Client: The target is the NlpC/P60 domain of the lysin from pneumococcus phage Dp-1.

Target sequence: MGVDIEKGVAWMQARKGRVSYSMDFRDGPDSYDCSSSMYYALRSAGASSAGWAVNTEYMHAWLIENGYELISENAPWDAKRGDIFIWGRKGASAGAGGHTGMFIDSDNIIHCNYAYDGISVNDHDERWYYAGQPYYYVYRLT

Starting binder: GIRFERLPSTPEEMIELLKEVGVYEETLEWYKRKYGVESDEEALAVARREFERYENPYEVLAFIYVRAEEARR

A model of the two together, with the target as the first chain:
Amino acid sequence: MGVDIEKGVAWMQARKGRVSYSMDFRDGPDSYDCSSSMYYALRSAGASSAGWAVNTEYMHAWLIENGYELISENAPWDAKRGDIFIWGRKGASAGAGGHTGMFIDSDNIIHCNYAYDGISVNDHDERWYYAGQPYYYVYRLT
Amino acid sequence: GIRFERLPSTPEEMIELLKEVGVYEETLEWYKRKYGVESDEEALAVARREFERYENPYEVLAFIYVRAEEARR
């Protein structure tokens, strides 16, 4: 019962380099945005249905409903495979106002993003730095 | 690394940032390829529409950085 991190990672990895980024066509199979890709990845991994592919703003509540715990709010942490980050302050992170993805190790994230037009693996802190060091939250499965 | 003294907040500021980092022409070519448009004018119009959608510049800044990385390769 509950979310299986490895299934979520596998869903994202199977689509790396094979889909594009679109906020308009965010429900797949050919394109997703940052939060919709996380939604469908975690749904494949056992997460509960929200009835829609959640936006970045709603992800906070949805992750908590699925057994995640907030482990950092804009503070250093030791990143671990399966951690979900959310960039953008609550209240200002819906749609294009935020970003999200999943750590696959202590340094790297897999995420659907505009810059690479789809799902790519990147160093989180490098992307965060060049994105202007947005305020962030990190969730970890309990 | 690069420091942003203030974040761009309008499409025009984002376009100026493309010029400042030296990837304006490369970016127009990127839009031509992605959207199948032929002219610089059309590509710029598409870029403006895309940039206008972002309330916070995170994806646009990351996009500009990637264009700069690719131009250096």

Consultant: All structures and outcomes here are computed predictions, untested by experiment.

Client: The first candidate is Y65V, in the binder's helix 4, where the tyrosine rests against the target's Y130. What happens?

Consultant: It is expected to make little difference, so the starting design stays. Valine still reaches Y130, which suggests that this contact doesn't require an aromatic ring.

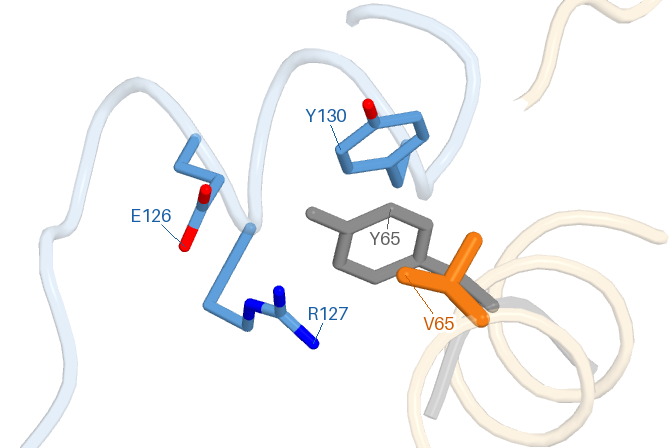
Y65V near target E126, R127 and Y130, with the old side chain gray, the new one orange and target residues blue. The close-ups each come from a single predicted structure, whose polar contacts are dashed; some don't hold up in repeat predictions, and the text doesn't count them.

Client: What about V66M with R67V? In helix 4, V66 sits against the target's A115 and Y116, and R67 hydrogen-bonds to the A115 backbone.

Consultant: The pair is expected to hurt and is dropped. The binder can no longer be placed reliably on the target. Methionine may be too long, and valine cannot make arginine's side-chain hydrogen bond, but either mutation could be responsible.

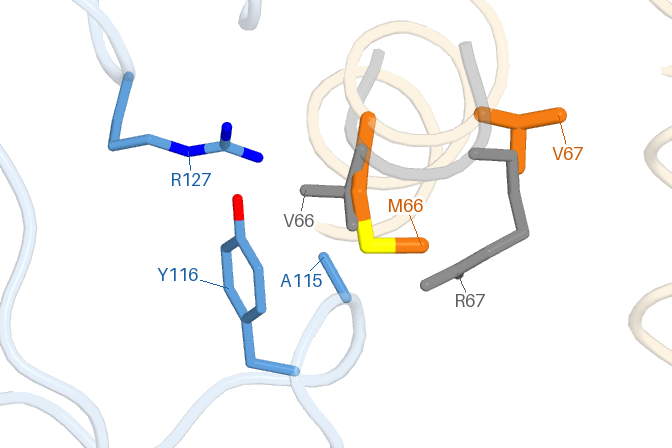
V66M and R67V with target A115, Y116 and R127.

Client: And E59Q, in the same helix? The glutamate touches the target's H99 and Y114, hydrogen-bonding to H99 and the Y114 backbone.

Consultant: No real change is expected, and E59 stays. Glutamine keeps the Y114 contacts and trades H99 for hydrogen bonds to the target's Y21 and G98 backbone. Polar bonding may matter more here than charge.

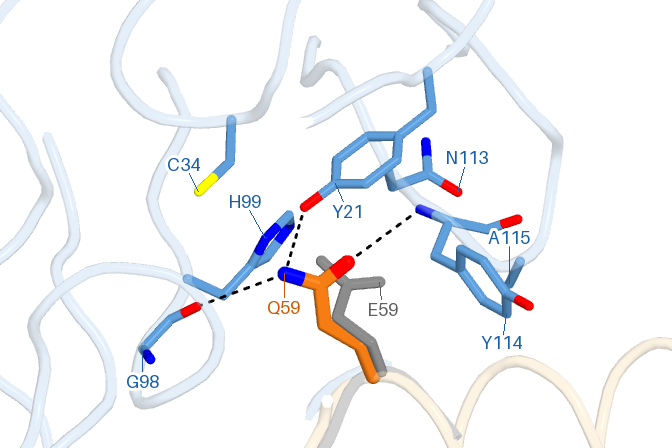
E59Q among target residues including Y21, G98, H99 and Y114.

Client: The binder's loop residue N56 lies against the target's G97 and hydrogen-bonds to the backbone of A92 and G97. How does N56H fare?

Consultant: It is expected neither to help nor to hurt, and isn't kept. Histidine stays against G97 without those bonds, while the binder's Y58 gains contact with the target's G97 and G98, perhaps compensating.

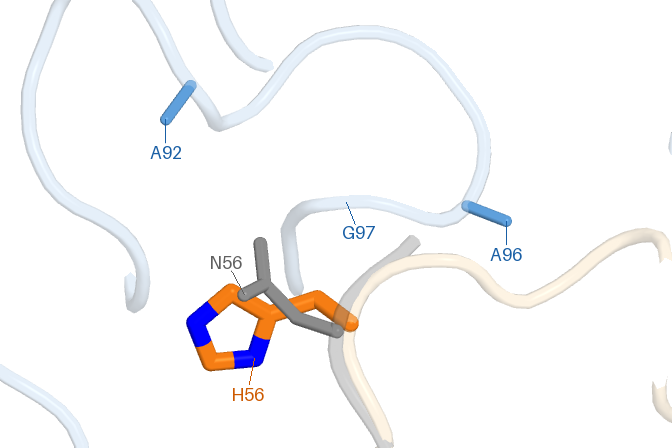
N56H beside target A92, A96 and G97.

Client: What does V66Y do alone, replacing the valine that meets the target's A115 and Y116?

Consultant: This mutation is expected to hurt, so valine remains. No dependable bound arrangement emerges. A plausible reading is that a large ring doesn't fit where the compact valine lies against the target's loop.

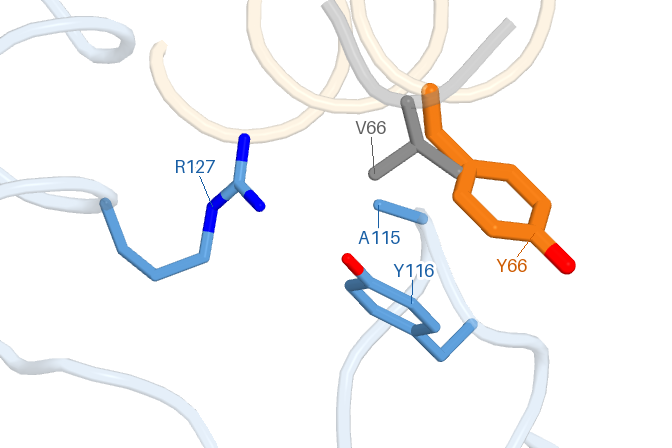
V66Y with target A115, Y116 and R127.

Client: Next is K19R with W30F. K19, in helix 1, has no lasting target contact, and W30, in helix 2, only grazes the target's D117.

Consultant: Together they are expected to leave things about level, and neither is adopted. R19 also makes no consistent contact. F30 settles against D117, but the binder's E50 loses its hydrogen bond to the target's Y114, so small gains and losses may cancel.

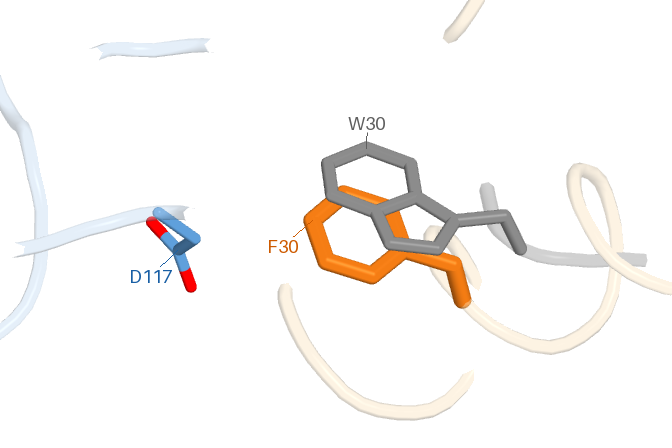
W30F beside target D117.

Client: How about L61Y? That helix 4 leucine leans on the target's A131.

Consultant: The expected effect is negligible, so leucine stays. Tyrosine spreads across the target's Y130, A131 and G132, while the binder's Y54 loses contact with the target's Y114. There seems to be room for a ring, but no net reward.

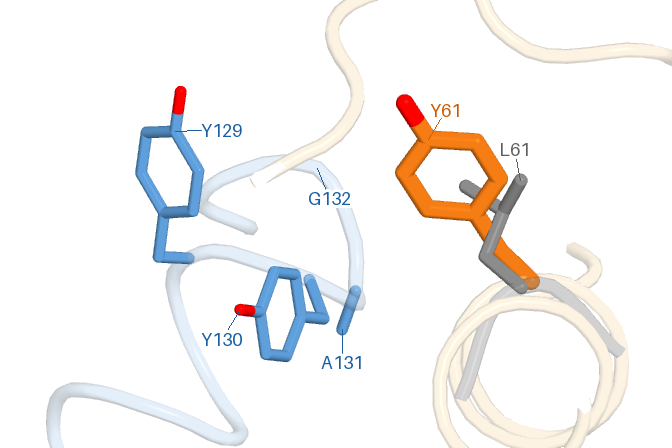
L61Y with target Y129, Y130, A131 and G132.

Client: Suppose L61N comes with V66F, changing the residues that meet the target's A131 and its A115 and Y116, respectively.

Consultant: That candidate is expected to hurt and is set aside. Its position on the target is uncertain, leaving no contacts to interpret. Phenylalanine may crowd position 66, as suspected for tyrosine, though losing the nonpolar leucine could also contribute.

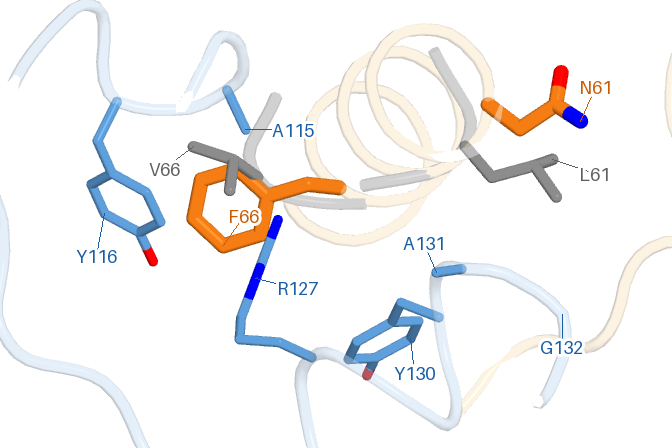
V66F and L61N with target residues including A115, Y116 and A131.

Client: What of F4I with Y54L, both in binder loops? F4 just brushes the target's Y130, while Y54 contacts its M23, A96 and Y114.

Consultant: They are expected to help slightly, and this becomes the best design so far. I4 has no stable target contact, and L54 keeps M23 and Y114 but leaves A96. The binder's N56 gains packing and a backbone hydrogen bond at the target's G98. The smaller leucine may let the loop settle, though neither mutation can be credited alone.

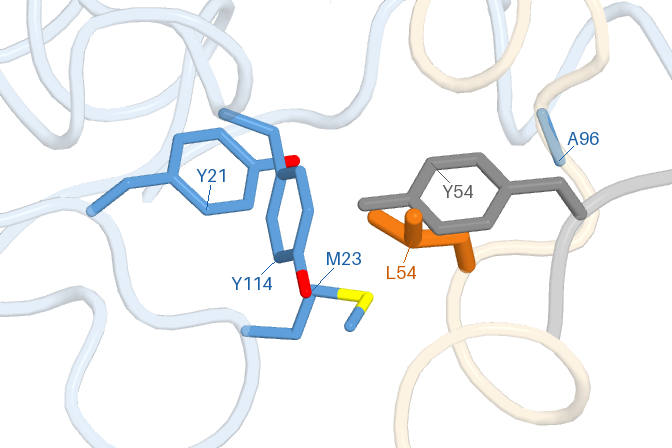
Y54L with target Y21, M23, A96 and Y114.

Client: On that design, what about W30A with N56I? W30 lightly touches the target's Y114 and D117, and N56 lies on its G97 and G98, hydrogen-bonding to both backbones.

Consultant: These are expected to hurt badly, and both are discarded. No trustworthy placement remains. Exposed glycine backbone suits a polar partner, and isoleucine, unlike asparagine or the tolerated histidine, is wholly nonpolar. Alanine also removes most of the bulk at position 30, so the cause is unresolved.

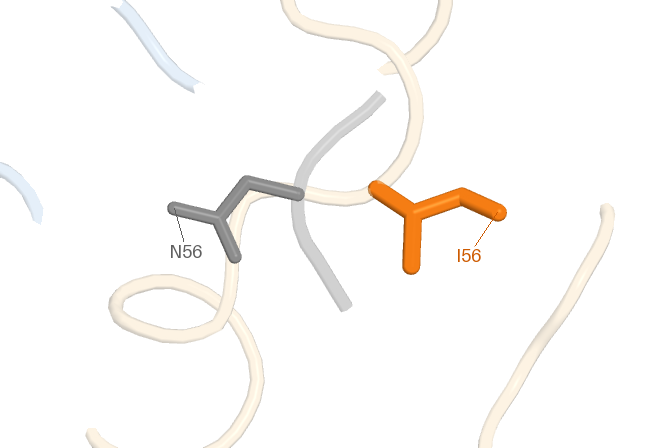
N56I, with the old binder laid onto the new pose and no target residue close enough to draw.

Client: And Y35F with L54F? Y35, in helix 2, makes no regular target contact, while L54 touches the target's M23 and Y114.

Consultant: The combination is expected to hurt and isn't carried forward. F35 remains unengaged, F54 keeps only Y114, and the binder's E59 loses its hydrogen bonds to the target's H99 and Y114 backbone. Ring size alone is a weak explanation, since tyrosine is workable at 54. Losing the Y35 hydroxyl might matter too.

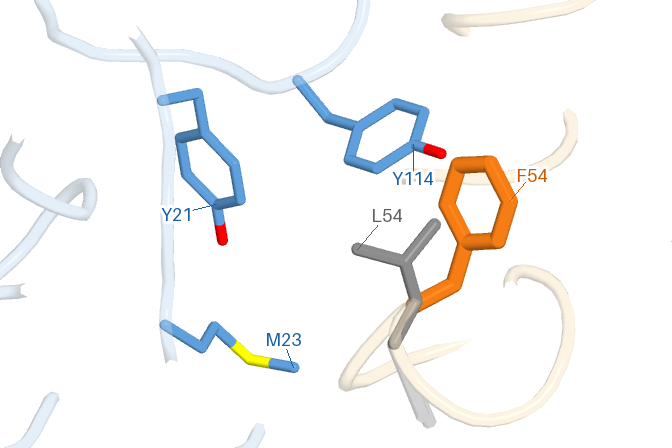
L54F with target Y21, M23 and Y114.

Client: Another candidate pairs W30F with A62D. W30 skims the target's Y114 and D117, and A62, in helix 4, scarcely reaches its A115, R127 and Y130.

Consultant: This is expected to help greatly, making it the best design so far. F30 rests on D117, and D62 forms a salt bridge with R127, putting a negative charge beside a positive one where alanine offered little. Since W30F changes little alongside K19R, the salt bridge is the likelier cause, although no candidate isolates A62D.

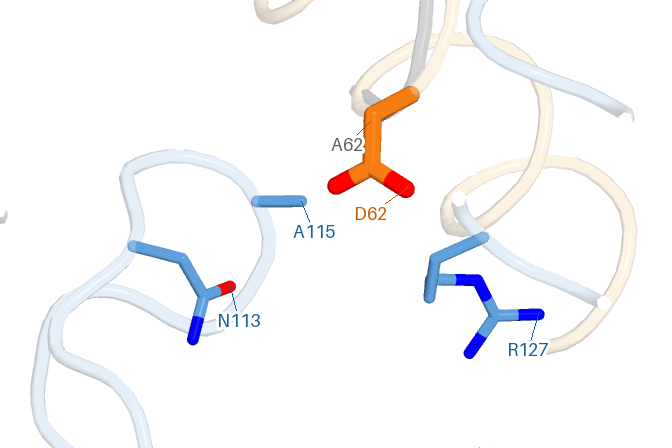
A62D with target N113, A115 and R127.

Client: What does E38R do? It reverses a charge in a binder loop with no persistent target contact.

Consultant: It is expected to be neutral, so E38 is retained. Arginine finds no lasting partner on the target either, probably because the position lies outside the interface.

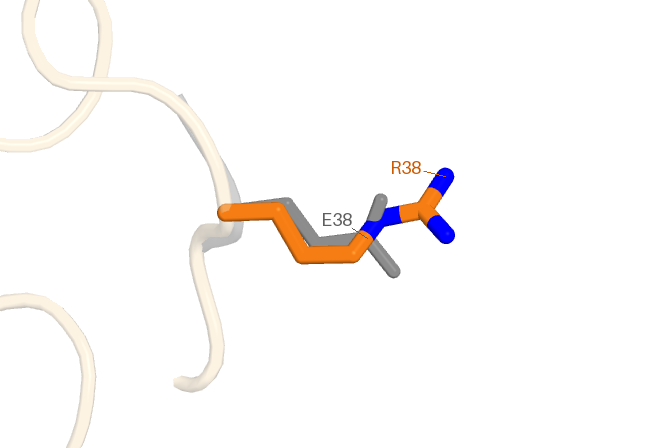
E38R, with no target residue near enough to draw.

Client: And I2L, in the loop at the binder's N-terminus? That isoleucine also lacks a consistent target contact.

Consultant: It is expected to help a little and joins the best design so far. L2 doesn't engage the target steadily, but the binder's V66 now also touches the target's R127 and Y130. Any effect seems indirect, and the contacts don't show how it arises.

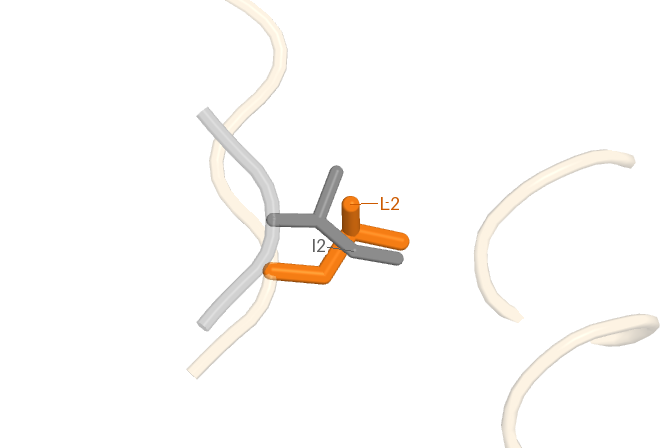
I2L, with no target residue within drawing range.

Client: How does L61N do by itself, replacing the leucine against the target's A131?

Consultant: On its own it is expected to hurt, so L61 stays. Asparagine still touches A131 and adds a hydrogen bond to the target's Y130 backbone. However, the binder's V66 loses its new contacts, and its N56 loses the bond to the target's G98. With leucine and tyrosine both acceptable, this spot appears to prefer a larger nonpolar surface to an extra hydrogen bond.

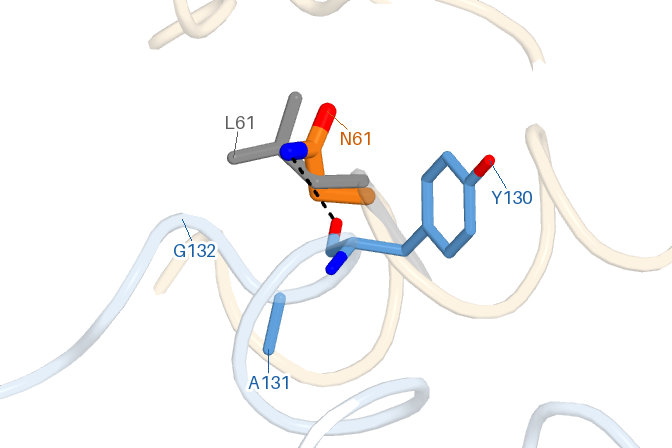
L61N with target Y130, A131 and G132.

Client: What if E59Q accompanies L61N? E59 now hydrogen-bonds to the target's Y21 and lies against its Y114, while L61 meets its A131.

Consultant: Compared with the best design so far, the pair is expected to hurt, and it is left out. Q59 keeps Y114 but lacks the Y21 bond, and N61 keeps A131. Because L61N is unfavorable alone, it may account for the result.

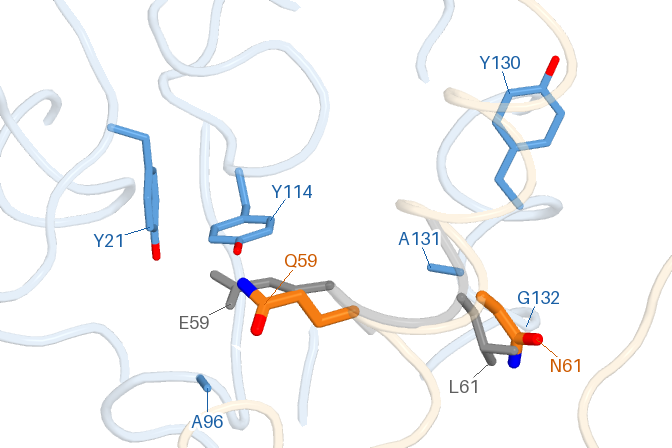
E59Q and L61N with target residues including Y21, Y114 and A131.

Client: And L17R with E59Q? L17, in helix 1, has no sustained target contact, and E59 again meets the target's Y21 and Y114.

Consultant: This candidate is expected to hurt severely and is rejected. R17 has no regular target partner, while Q59 keeps both contacts and adds a bond to the Y114 backbone. The binder's N56 and Y58 lose contacts at the target's G98. Since E59Q alone is neutral in the starting design, a charge at 17 may be disturbing the binder's own packing, but that is an inference.

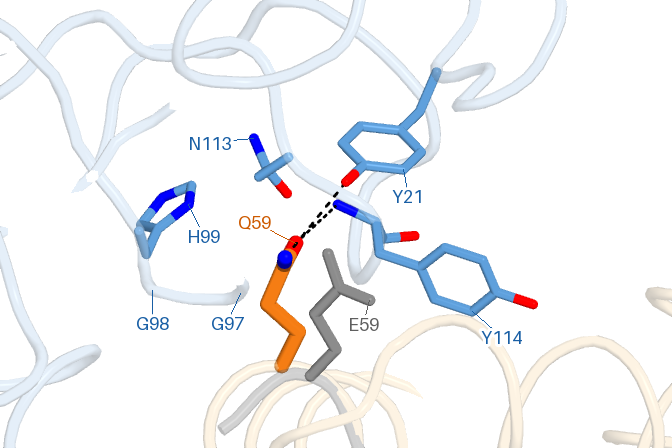
E59Q with target residues including Y21, G98 and Y114.

Client: Which design comes out best overall?

Consultant: The one carrying I2L, F4I, W30F, Y54L and A62D. Together these mutations are expected to help greatly relative to the start, and the interface is predicted with confidence.

Final binder: GLRIERLPSTPEEMIELLKEVGVYEETLEFYKRKYGVESDEEALAVARREFERLENPYEVLDFIYVRAEEARR

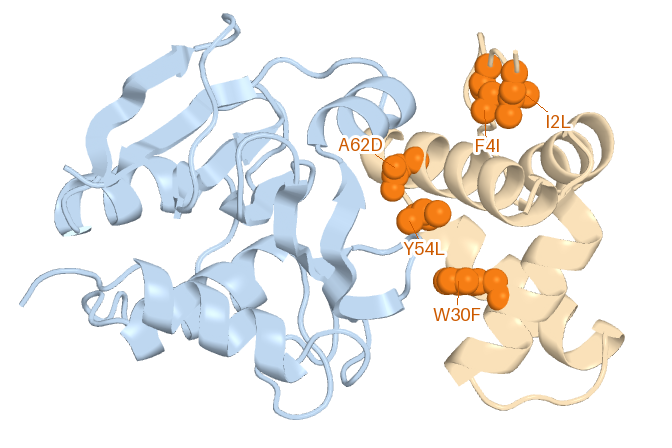
The final complex, with the target pale blue, the binder pale orange and side chains that differ from the start as orange spheres.

Client: So what does this target want from a binder?

Consultant: The predictions favor an interface built mainly on the binder's helix 4. Its F63 and compact V66 cover the target's loop from Y114 to Y116, with R67 and E70 adding hydrogen bonds there. Its L61 and Y65 offer nonpolar surface to the target's A131 and Y130, and its Y58 lays a ring against the target's G88, G98 and P134. An acidic residue at binder position 62, facing the target's R127, is part of the largest predicted gain.

Around that core, they favor polar side chains at binder positions 56 and 59, facing the target's glycine loop and Y21. The binder's K34 and R53 pair with the target's acidic D117 and D24, and its F30 also rests on D117. The target's Y114 receives hydrogen bonds from the binder's Y31 and E50 and packing from its L54.

The predictions argue against a bulky ring at binder position 66 and asparagine at 61. Less certainly, because these mutations come in pairs, they disfavor isoleucine at 56, alanine at 30, valine at 67 and a charge at 17. Extra contacts alone don't ensure a gain: the favored side chains suit the size, polarity and charge of the patch they face.